The target is a nuclease from Nucleocytoviricota sp.

Target sequence: MNFDWSSVDNKFPIFTMEGEHLVGKCVDVYDGDTVKIVMPIVLDGKLTNKLFRWNCRINRVDTPEIRTKNKKEKDYAKVVRNALREKVLNKLVFVKCLDFDKYGRLLTELYINDDYNYENIDCDNCNDKLLNIGNWLVNNKYAKEYFGGTKLKWFIDE

Starting minibinder: MTKEKIKKLIASGFFLLAKLFPDDPDELMRRFVKIVDQITDDEELKKKILKKYEKKVEKLKEKLQ

Predicted structure:
């Protein structure tokens, strides 16, 4: 192994999973937008022969907090977490990998094959056999769309 | 996983990648090979699946020209 350290500087790329599309197994659901997924990484265009457990966040959604003093929010957070667990826990999911967030979680979009939803879809152009989990969370009022910045409160104290 | 479940999951993976890369069939195929490799170790099944979807990718290339 012979590295040319003299050519290495702060312009060297940061490691990222961004742009990878992988299959992973969801092994934990912490709350409605934070999961753990086991999957390989890609090096030099090839899948590794080694699996890693990744702390993942579902991109562009905000869900109620499990660790809150607000009882209504905490109770709903458990409902949302349980709903997500039934969809993805211990199942294979398609993972669109984005960048890491400031907390070191891998930002992701998750997709599952959910055939029973297509039986009840009222949509003339629905030939998509895949369910985007973030969209599913928002459509069921389990999540709010989130694009960064200050998070909206789930229950207003009036 | 049964062969039927494997084929359904692989088809779903192709559909997802086709939506994400509608104008880049070579990139679609490169990523699809990786998806197939994650789903099954059955080399005979992989060969049949990859041949089938390679034909679909070639048709997409012709439509983009």
């Amino acid at each position: 192994m012979n590295f040319d350290w003299s050519s290495v500087d702060n312009k060297f790329p940061i490691f990222t999973m961004e742009g990878e599309h992988l299959v992973g197994k969801c092994v934990d659901v912490y709350d409605g937008d934070t999961v753990k997924i086991v999957m390989p990484i890609v090096l030099d265009g090839k899948l590794t022969n080694k699996l890693f457990r990744w702390n993942c966040r579902i991109n562009r959604v905000d869900t109620p907090e499990i660790r809150t003093k607000n009882k209504k929010e905490k109770d709903y957070a458990k409902v949302v977490r349980n709903a997500l667990r039934e969809k993805v826990l211990n199942k294979l999911v398609f993972v669109k990998c984005l960048d890491f967030d400031k907390y070191g979680r891998l930002l992701t979009e998750l997709y599952i094959n959910d055939d029973y939803n297509y039986e009840n879809i009222d949509c003339d152009n629905c030939n998509d056999k895949l369910l985007n989990i973030g969209n599913w969370l928002v459509n069921n009022k389990y999540a709010k769309e989130y694009f960064g910045g200050t998070k909206l409160k789930w229950f207003i104290d009036e | 996983m049964t062969k039927e479940k494997i084929k359904k999951l692989i088809a779903s993976g192709f559909f997802l990648l086709a939506k994400l890369f509608p104008d880049d069939p070579d990139e679609l195929m490169r990523r699809f090979v990786k998806i197939v490799d994650q789903i099954t170790d059955d080399e005979e099944l992989k060969k049949k699946i990859l041949k089938k979807y390679e034909k679909k990718v070639e048709k997409l290339k012709e439509k983009l020209q």

All structures and changes in binding here are computed predictions, not measurements.

## Candidate 1

Problem: State whether making L16A, K19E, R31Q and K34F in the starting binder, the current lead, is favourable or unfavourable for predicted binding.

Solution: Very unfavourable, by prediction. The candidate cannot be placed reliably on the target. In the lead, binder L16 rests against target F94, Y111 and L130, R31 hydrogen-bonds to target G19 and H21, and K34 forms a salt bridge with target E20. Shrinking the leucine and removing both charges could each hurt.

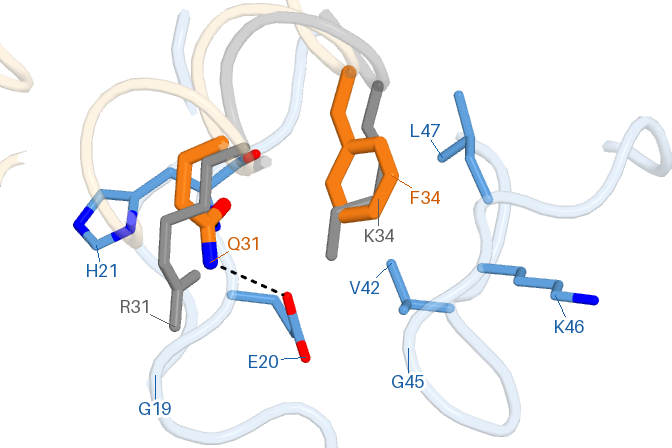
K34F and R31Q near target G19, E20, H21 and L47, with old side chains gray, new ones orange and target residues blue. Dashes in these pictures mark polar contacts in a single prediction; some don't hold up in repeat predictions, and the text doesn't count them.

## Candidate 2

Problem: Could you advise whether F15H, L20D, F21D and Q38K together weaken or strengthen the binder's modelled grip?

Solution: They weaken the modelled grip greatly, leaving no dependable arrangement. In the lead, binder L20 and F21 touch target H21, while Q38 lies against target L22, V23, P40 and L47 and hydrogen-bonds to the V23 backbone. Lysine may suit that greasy patch poorly, but no substitution is isolated.

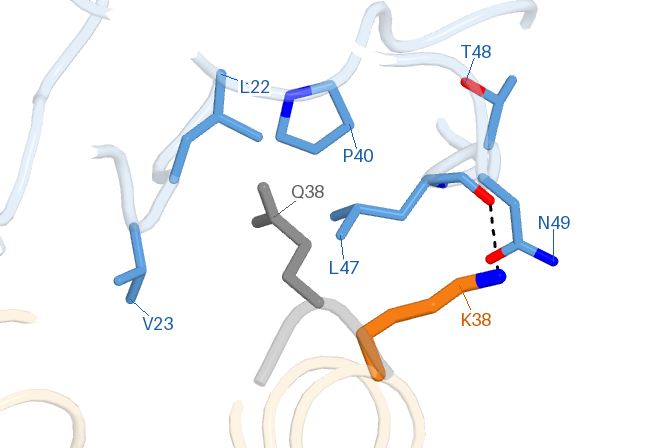
Q38K beside target L22, V23, P40 and L47.

## Candidate 3

Problem: How would K8H, S12T, K19M and F21W change the interaction?

Solution: They are predicted to weaken it greatly. Binder H8 gains contact with target N113 and I121, and W21 still meets target H21. Binder T12 keeps serine's hydrogen bond to target N113 but loses target L130, and binder K34 loses target L47. These modest shifts do not explain so large a drop.

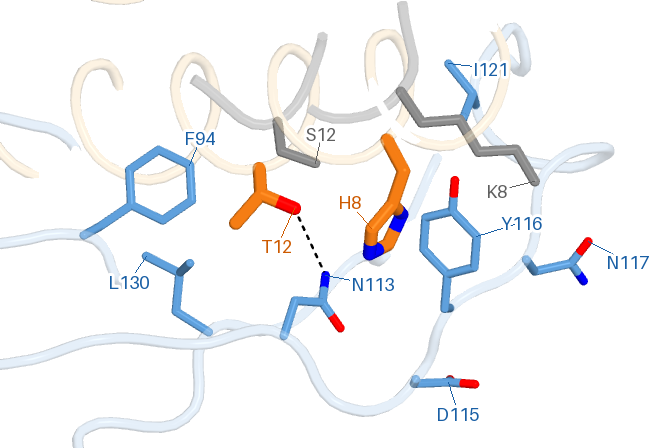
K8H and S12T near target F94, N113, I121 and L130.

## Candidate 4

Problem: I was wondering whether A11F makes this a weaker binder.

Solution: Yes, a weaker predicted binder. The alanine has no lasting contact, whereas phenylalanine reaches target C123, C126 and D128. Binder K34 again loses target L47. The cause is unclear, but added contact evidently need not help.

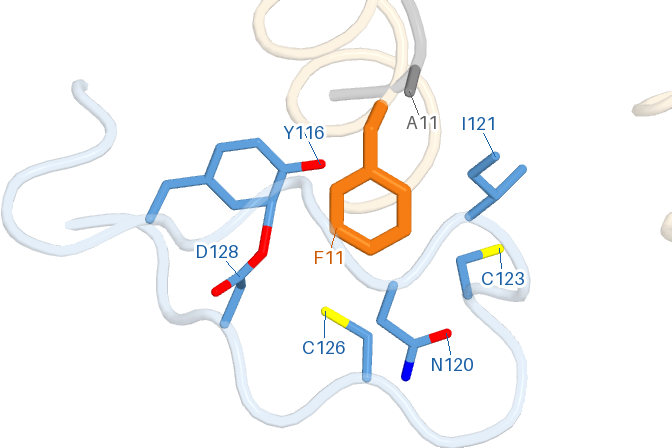
A11F beside target C123, C126 and D128.

## Candidate 5

Problem: Any binding benefit from S12E, L16I, K34R and Q38L?

Solution: None; they are a large predicted liability, and the binder's placement becomes uncertain. Leucine cannot make binder Q38's hydrogen bond to the target V23 backbone, and isoleucine reshapes the contact with target F94, Y111 and L130. Either might contribute.

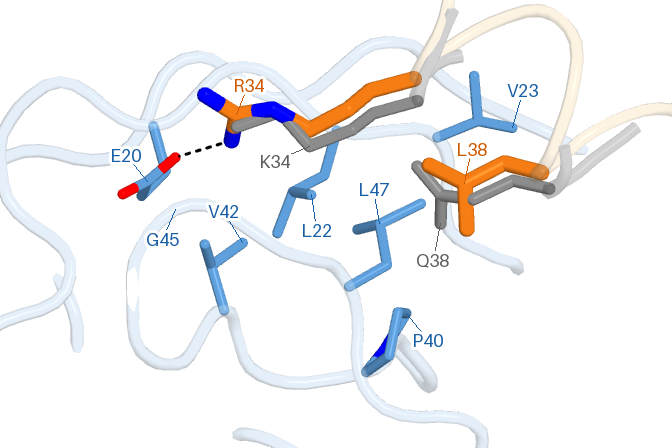
Q38L and K34R near target E20, V23, P40 and L47.

## Candidate 6

Problem: State whether L16P is favourable or unfavourable.

Solution: Strongly unfavourable in the prediction, with no credible bound position. Proline probably both distorts the binder's first helix and removes the leucine's hydrophobic fit against target F94, Y111 and L130.

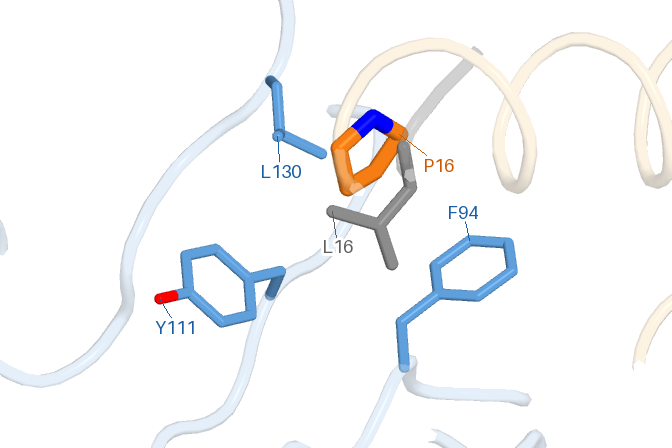
L16P facing target F94, Y111 and L130.

## Candidate 7

Problem: Could you tell me whether D37T weakens or strengthens the grip?

Solution: Neither; the computed grip is essentially unchanged. Threonine settles against target L47, which aspartate only grazes, and binder K52 gains a salt bridge with target D122. Neither contact brings an evident gain, so the starting design remains the current lead.

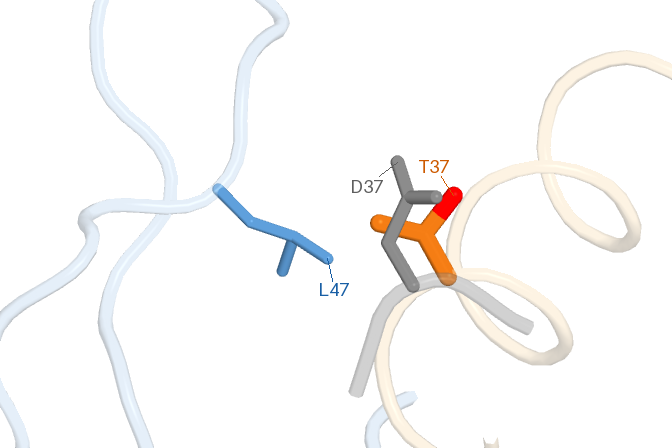
D37T beside target L47.

## Candidate 8

Problem: How would L20D change the interaction?

Solution: It is predicted to strengthen it greatly, and this becomes the current lead. Leucine merely rests against target H21. Aspartate keeps that contact, hydrogen-bonds to H21 and forms a salt bridge with target K96, while binder L16 also reaches H21. A carboxylate likely suits these polar neighbours better than a hydrocarbon does. Candidate 2 also contains L20D, so its other substitutions apparently mask the benefit.

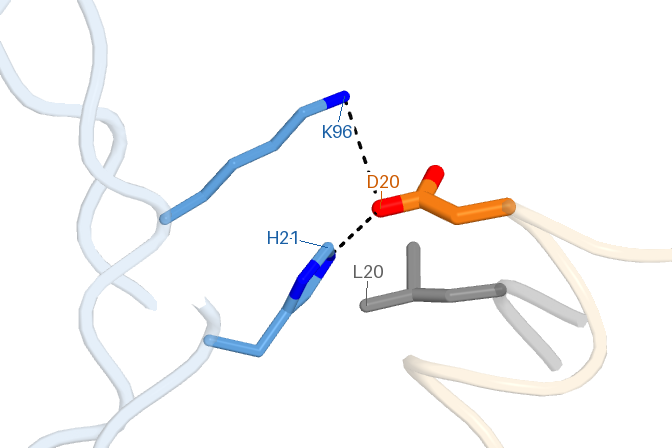
L20D with target H21 and K96.

## Candidate 9

Problem: Might you tell me whether A11F, S12D, K19R and I35M make this a weaker binder?

Solution: Not weaker; stronger, in fact, by prediction. All four are carried into the current lead, alongside L20D. Binder D12 keeps serine's hydrogen bond to target N113 and adds one to target Y118, which binder L9 now touches too. Unlike the lysine, binder R19 lies against target Y111 and hydrogen-bonds to it, despite the like charge of nearby target K96.

Binder M35 trades target L22 and V23 for H21 and F94, while F11 makes no lasting contact. The new hydrogen bonds plausibly help, but credit belongs to the group.

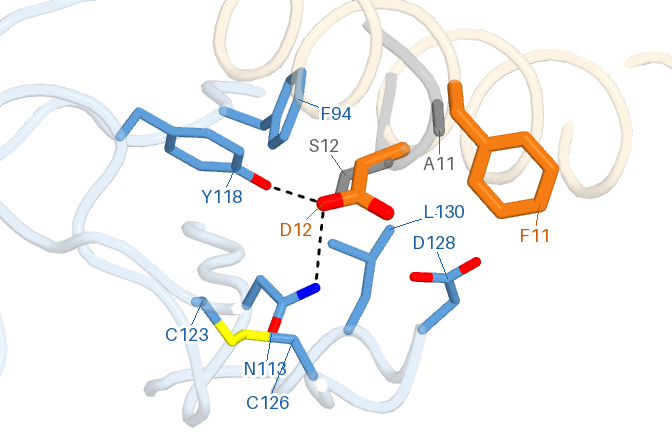
S12D and A11F with target F94, N113, Y118, C126 and L130.

## Candidate 10

Problem: Any binding benefit from R31K?

Solution: None; it is a predicted liability. Lysine keeps the hydrogen bond to the target G19 backbone and adds a salt bridge with target E20, yet binder D20 no longer nestles against target H21. Arginine's broader head may support that neighbourhood better.

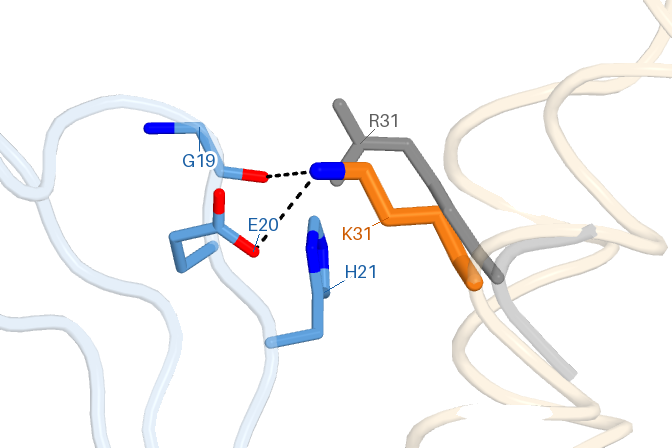
R31K near target G19, E20 and H21.

## Candidate 11

Problem: State whether F15W, R19Y, M35K and Q38S are favourable or unfavourable together.

Solution: They are predicted to be very unfavourable, and no trustworthy complex emerges. Lysine puts a charge where binder M35 meets target H21 and F94, and serine may be too short to replace binder Q38 at target V23. Binder R19's bond to target Y111 is also at risk.

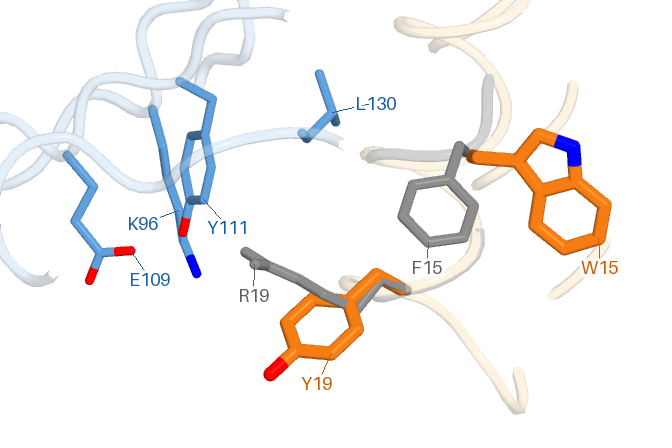
R19Y and F15W, laid onto the earlier design's pose, near target K96, Y111 and L130.

## Candidate 12

Problem: Could you advise whether F15A weakens or strengthens the grip?

Solution: Neither; the predicted grip is about the same, and the current lead stays. Alanine gives up the ring's contact with target L130 and only brushes target C126, while binder L9 loses target Y118. Both lost contacts seem dispensable.

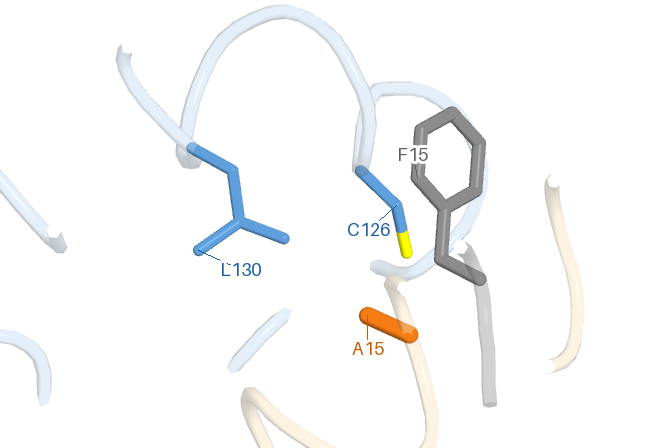
F15A near target C126 and L130.

## Candidate 13

Problem: How would E4K, G13K, F21Y and I39L change the interaction?

Solution: They would weaken the predicted interaction greatly, leaving the binding position unresolved. Binder G13 sits close to target F94, where lysine may not fit. Binder F21's contact with target H21 and I39's with target V23 could also suffer, so crowding is only one possibility.

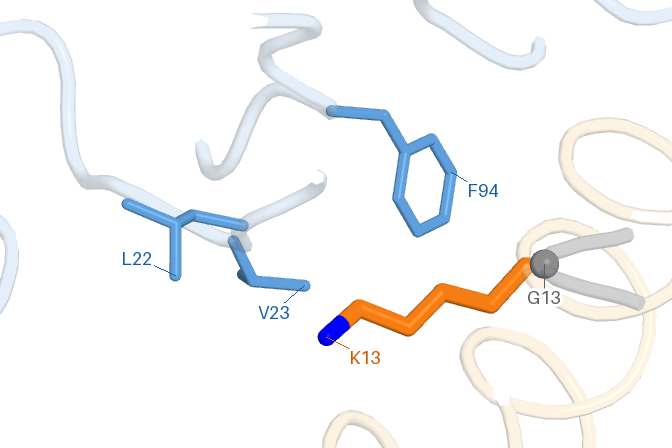
G13K near target L22, V23 and F94.

## Candidate 14

Problem: I was wondering whether K5Q, D12E, F15L and R19Y make this a weaker binder.

Solution: Yes, it is expected to be weaker. Binder E12 still hydrogen-bonds to target N113 but not to Y118, and binder positions 5 and 9 also lose that tyrosine. Binder Y19 loses arginine's hold on target Y111, and L15 moves from target L130 to D128. The lost hydrogen bonds are plausible causes.

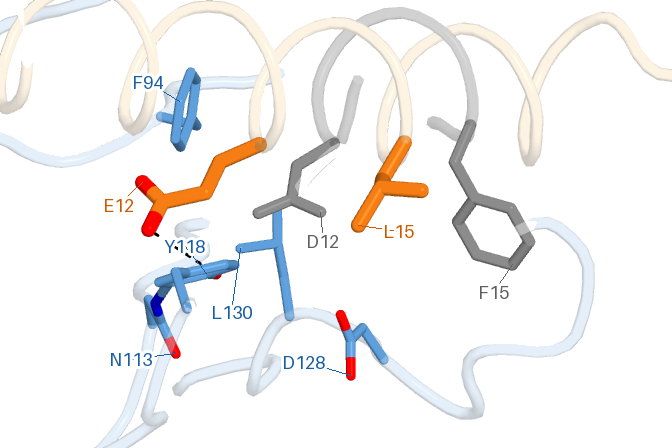
D12E and F15L near target N113, Y118, D128 and L130.

## Candidate 15

Problem: Any binding benefit from K5E, F11K, D12S and R31K?

Solution: None; the set is a computed liability. Binder S12 retains target F94 but loses aspartate's hydrogen bonds to target N113 and Y118, and binder E5 loses Y118 too. Binder K11 gains target I121. R31K, unfavourable alone, may account for some of the decline.

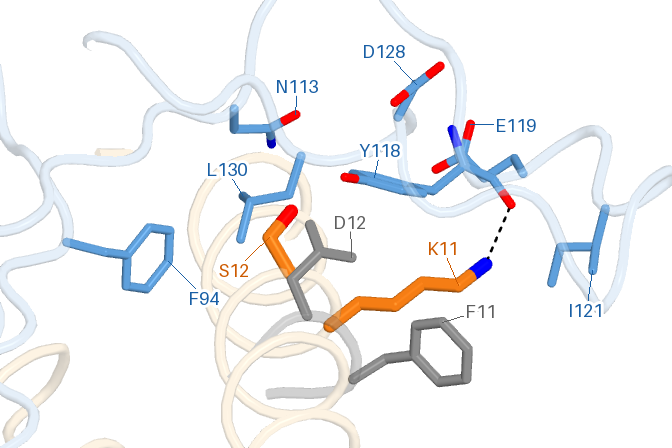
D12S and F11K near target F94, N113, Y118 and I121.

## Candidate 16

Problem: State whether L9I, F21N, K34M and Q38W are favourable or unfavourable.

Solution: Highly unfavourable, as modelled, with no reliable fit to the target. Methionine cannot reproduce binder K34's salt bridge with target E20 or its hydrogen bond to the target G45 backbone. Tryptophan may also crowd binder Q38's site by target V23, P40 and L47.

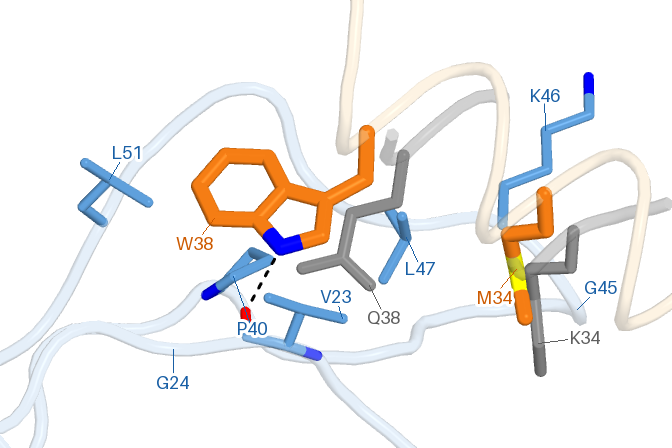
Q38W and K34M near target V23, P40, G45 and L47.

## Candidate 17

Problem: Could you tell me whether F11K, D12E, D20L and Q38L weaken or strengthen the grip?

Solution: They weaken the predicted grip greatly. Binder L20 gives up aspartate's bonds to target H21 and K96, reversing candidate 8's substitution. Hydrogen bonds also disappear between binder position 38 and target V23, position 12 and target Y118, and R19 and target Y111. Binder R31 gains one to target H21, apparently too little to compensate.

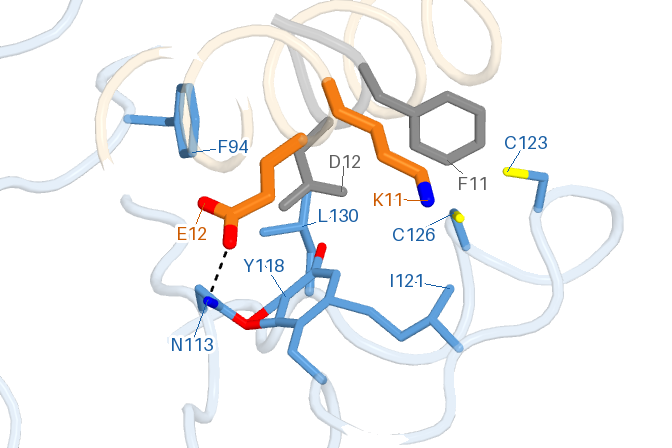
D12E and F11K near target F94, N113, Y118 and I121.

## Candidate 18

Problem: How would E4Q, K8E, F15Y and L16Y change the interaction?

Solution: They are expected to weaken it. Binder Y16 keeps leucine's contacts and hydrogen-bonds to the target backbone at V95 and K96, while Y15 bonds to that of C123. However, the binder shifts, its R19 loses the hydrogen bond to target Y111, and E8 loses target Y116. The tyrosines may gain their bonds at the expense of the overall fit.

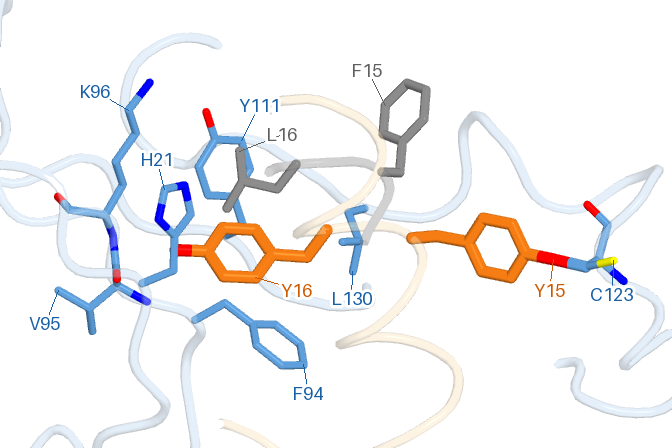
L16Y and F15Y with target F94, V95, K96, Y111 and C123.

## Candidate 19

Problem: I was wondering whether K7E makes this a weaker binder.

Solution: Not weaker, just about equivalent in the prediction, so the current lead stays. Neither side chain has a lasting contact with the target, which probably explains why the charge reversal is tolerated.

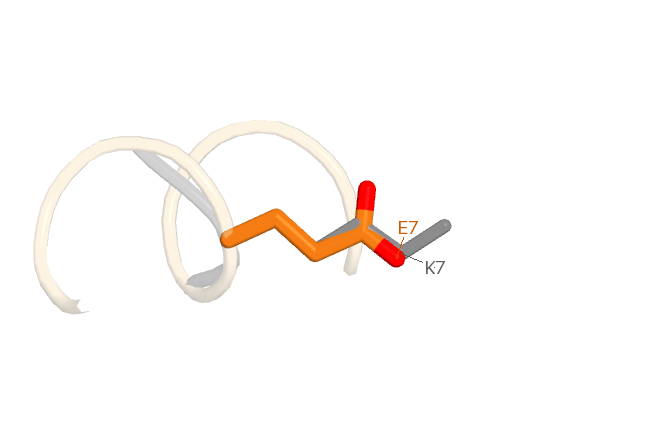
K7E, with the old binder laid onto the new pose and no target residue close enough to draw.

## The final design

The best design overall is candidate 9, carrying A11F, S12D, K19R, L20D and I35M. It is predicted to bind far better than the start, with a confidently modelled interface.

Final sequence: MTKEKIKKLIFDGFFLLARDFPDDPDELMRRFVKMVDQITDDEELKKKILKKYEKKVEKLKEKLQ

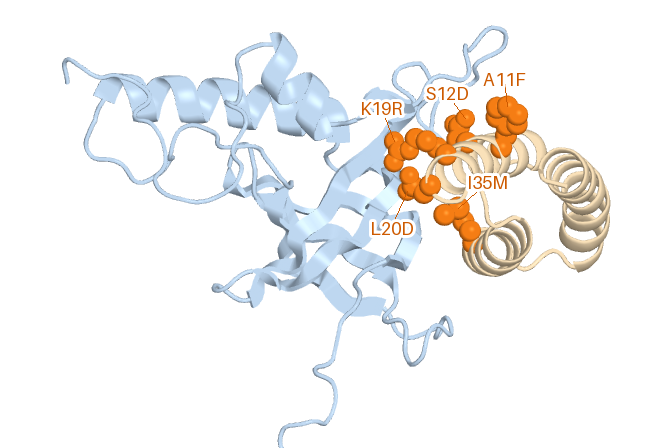
The final complex, with the target pale blue, the binder pale orange and side chains that differ from the start as orange spheres.

## What this target wants

The predictions favour hydrophobic contact with the target's strands, bordered by well-placed polar groups. On the binder's first helix, the clearest preference is aspartate at 20, facing target H21 and K96. Leucine at 16 covers target F94, Y111 and L130. Aspartate at 12, bonding to target N113 and Y118, and arginine at 19, against target Y111, are favoured as part of a group.

On the binder's second helix, the predictions prefer arginine to lysine at 31, by target G19. They also support keeping lysine at 34 for target E20, methionine at 35 against target H21 and F94, and glutamine at 38 for the target V23 backbone, although none of these is tested alone. Binder positions 7, 15 and 37 tolerate the single substitutions tried.

The predictions argue against proline at binder position 16, leucine at 20 and, less directly, a long side chain at 13. They also warn against trusting a new contact when it comes with the loss of established ones.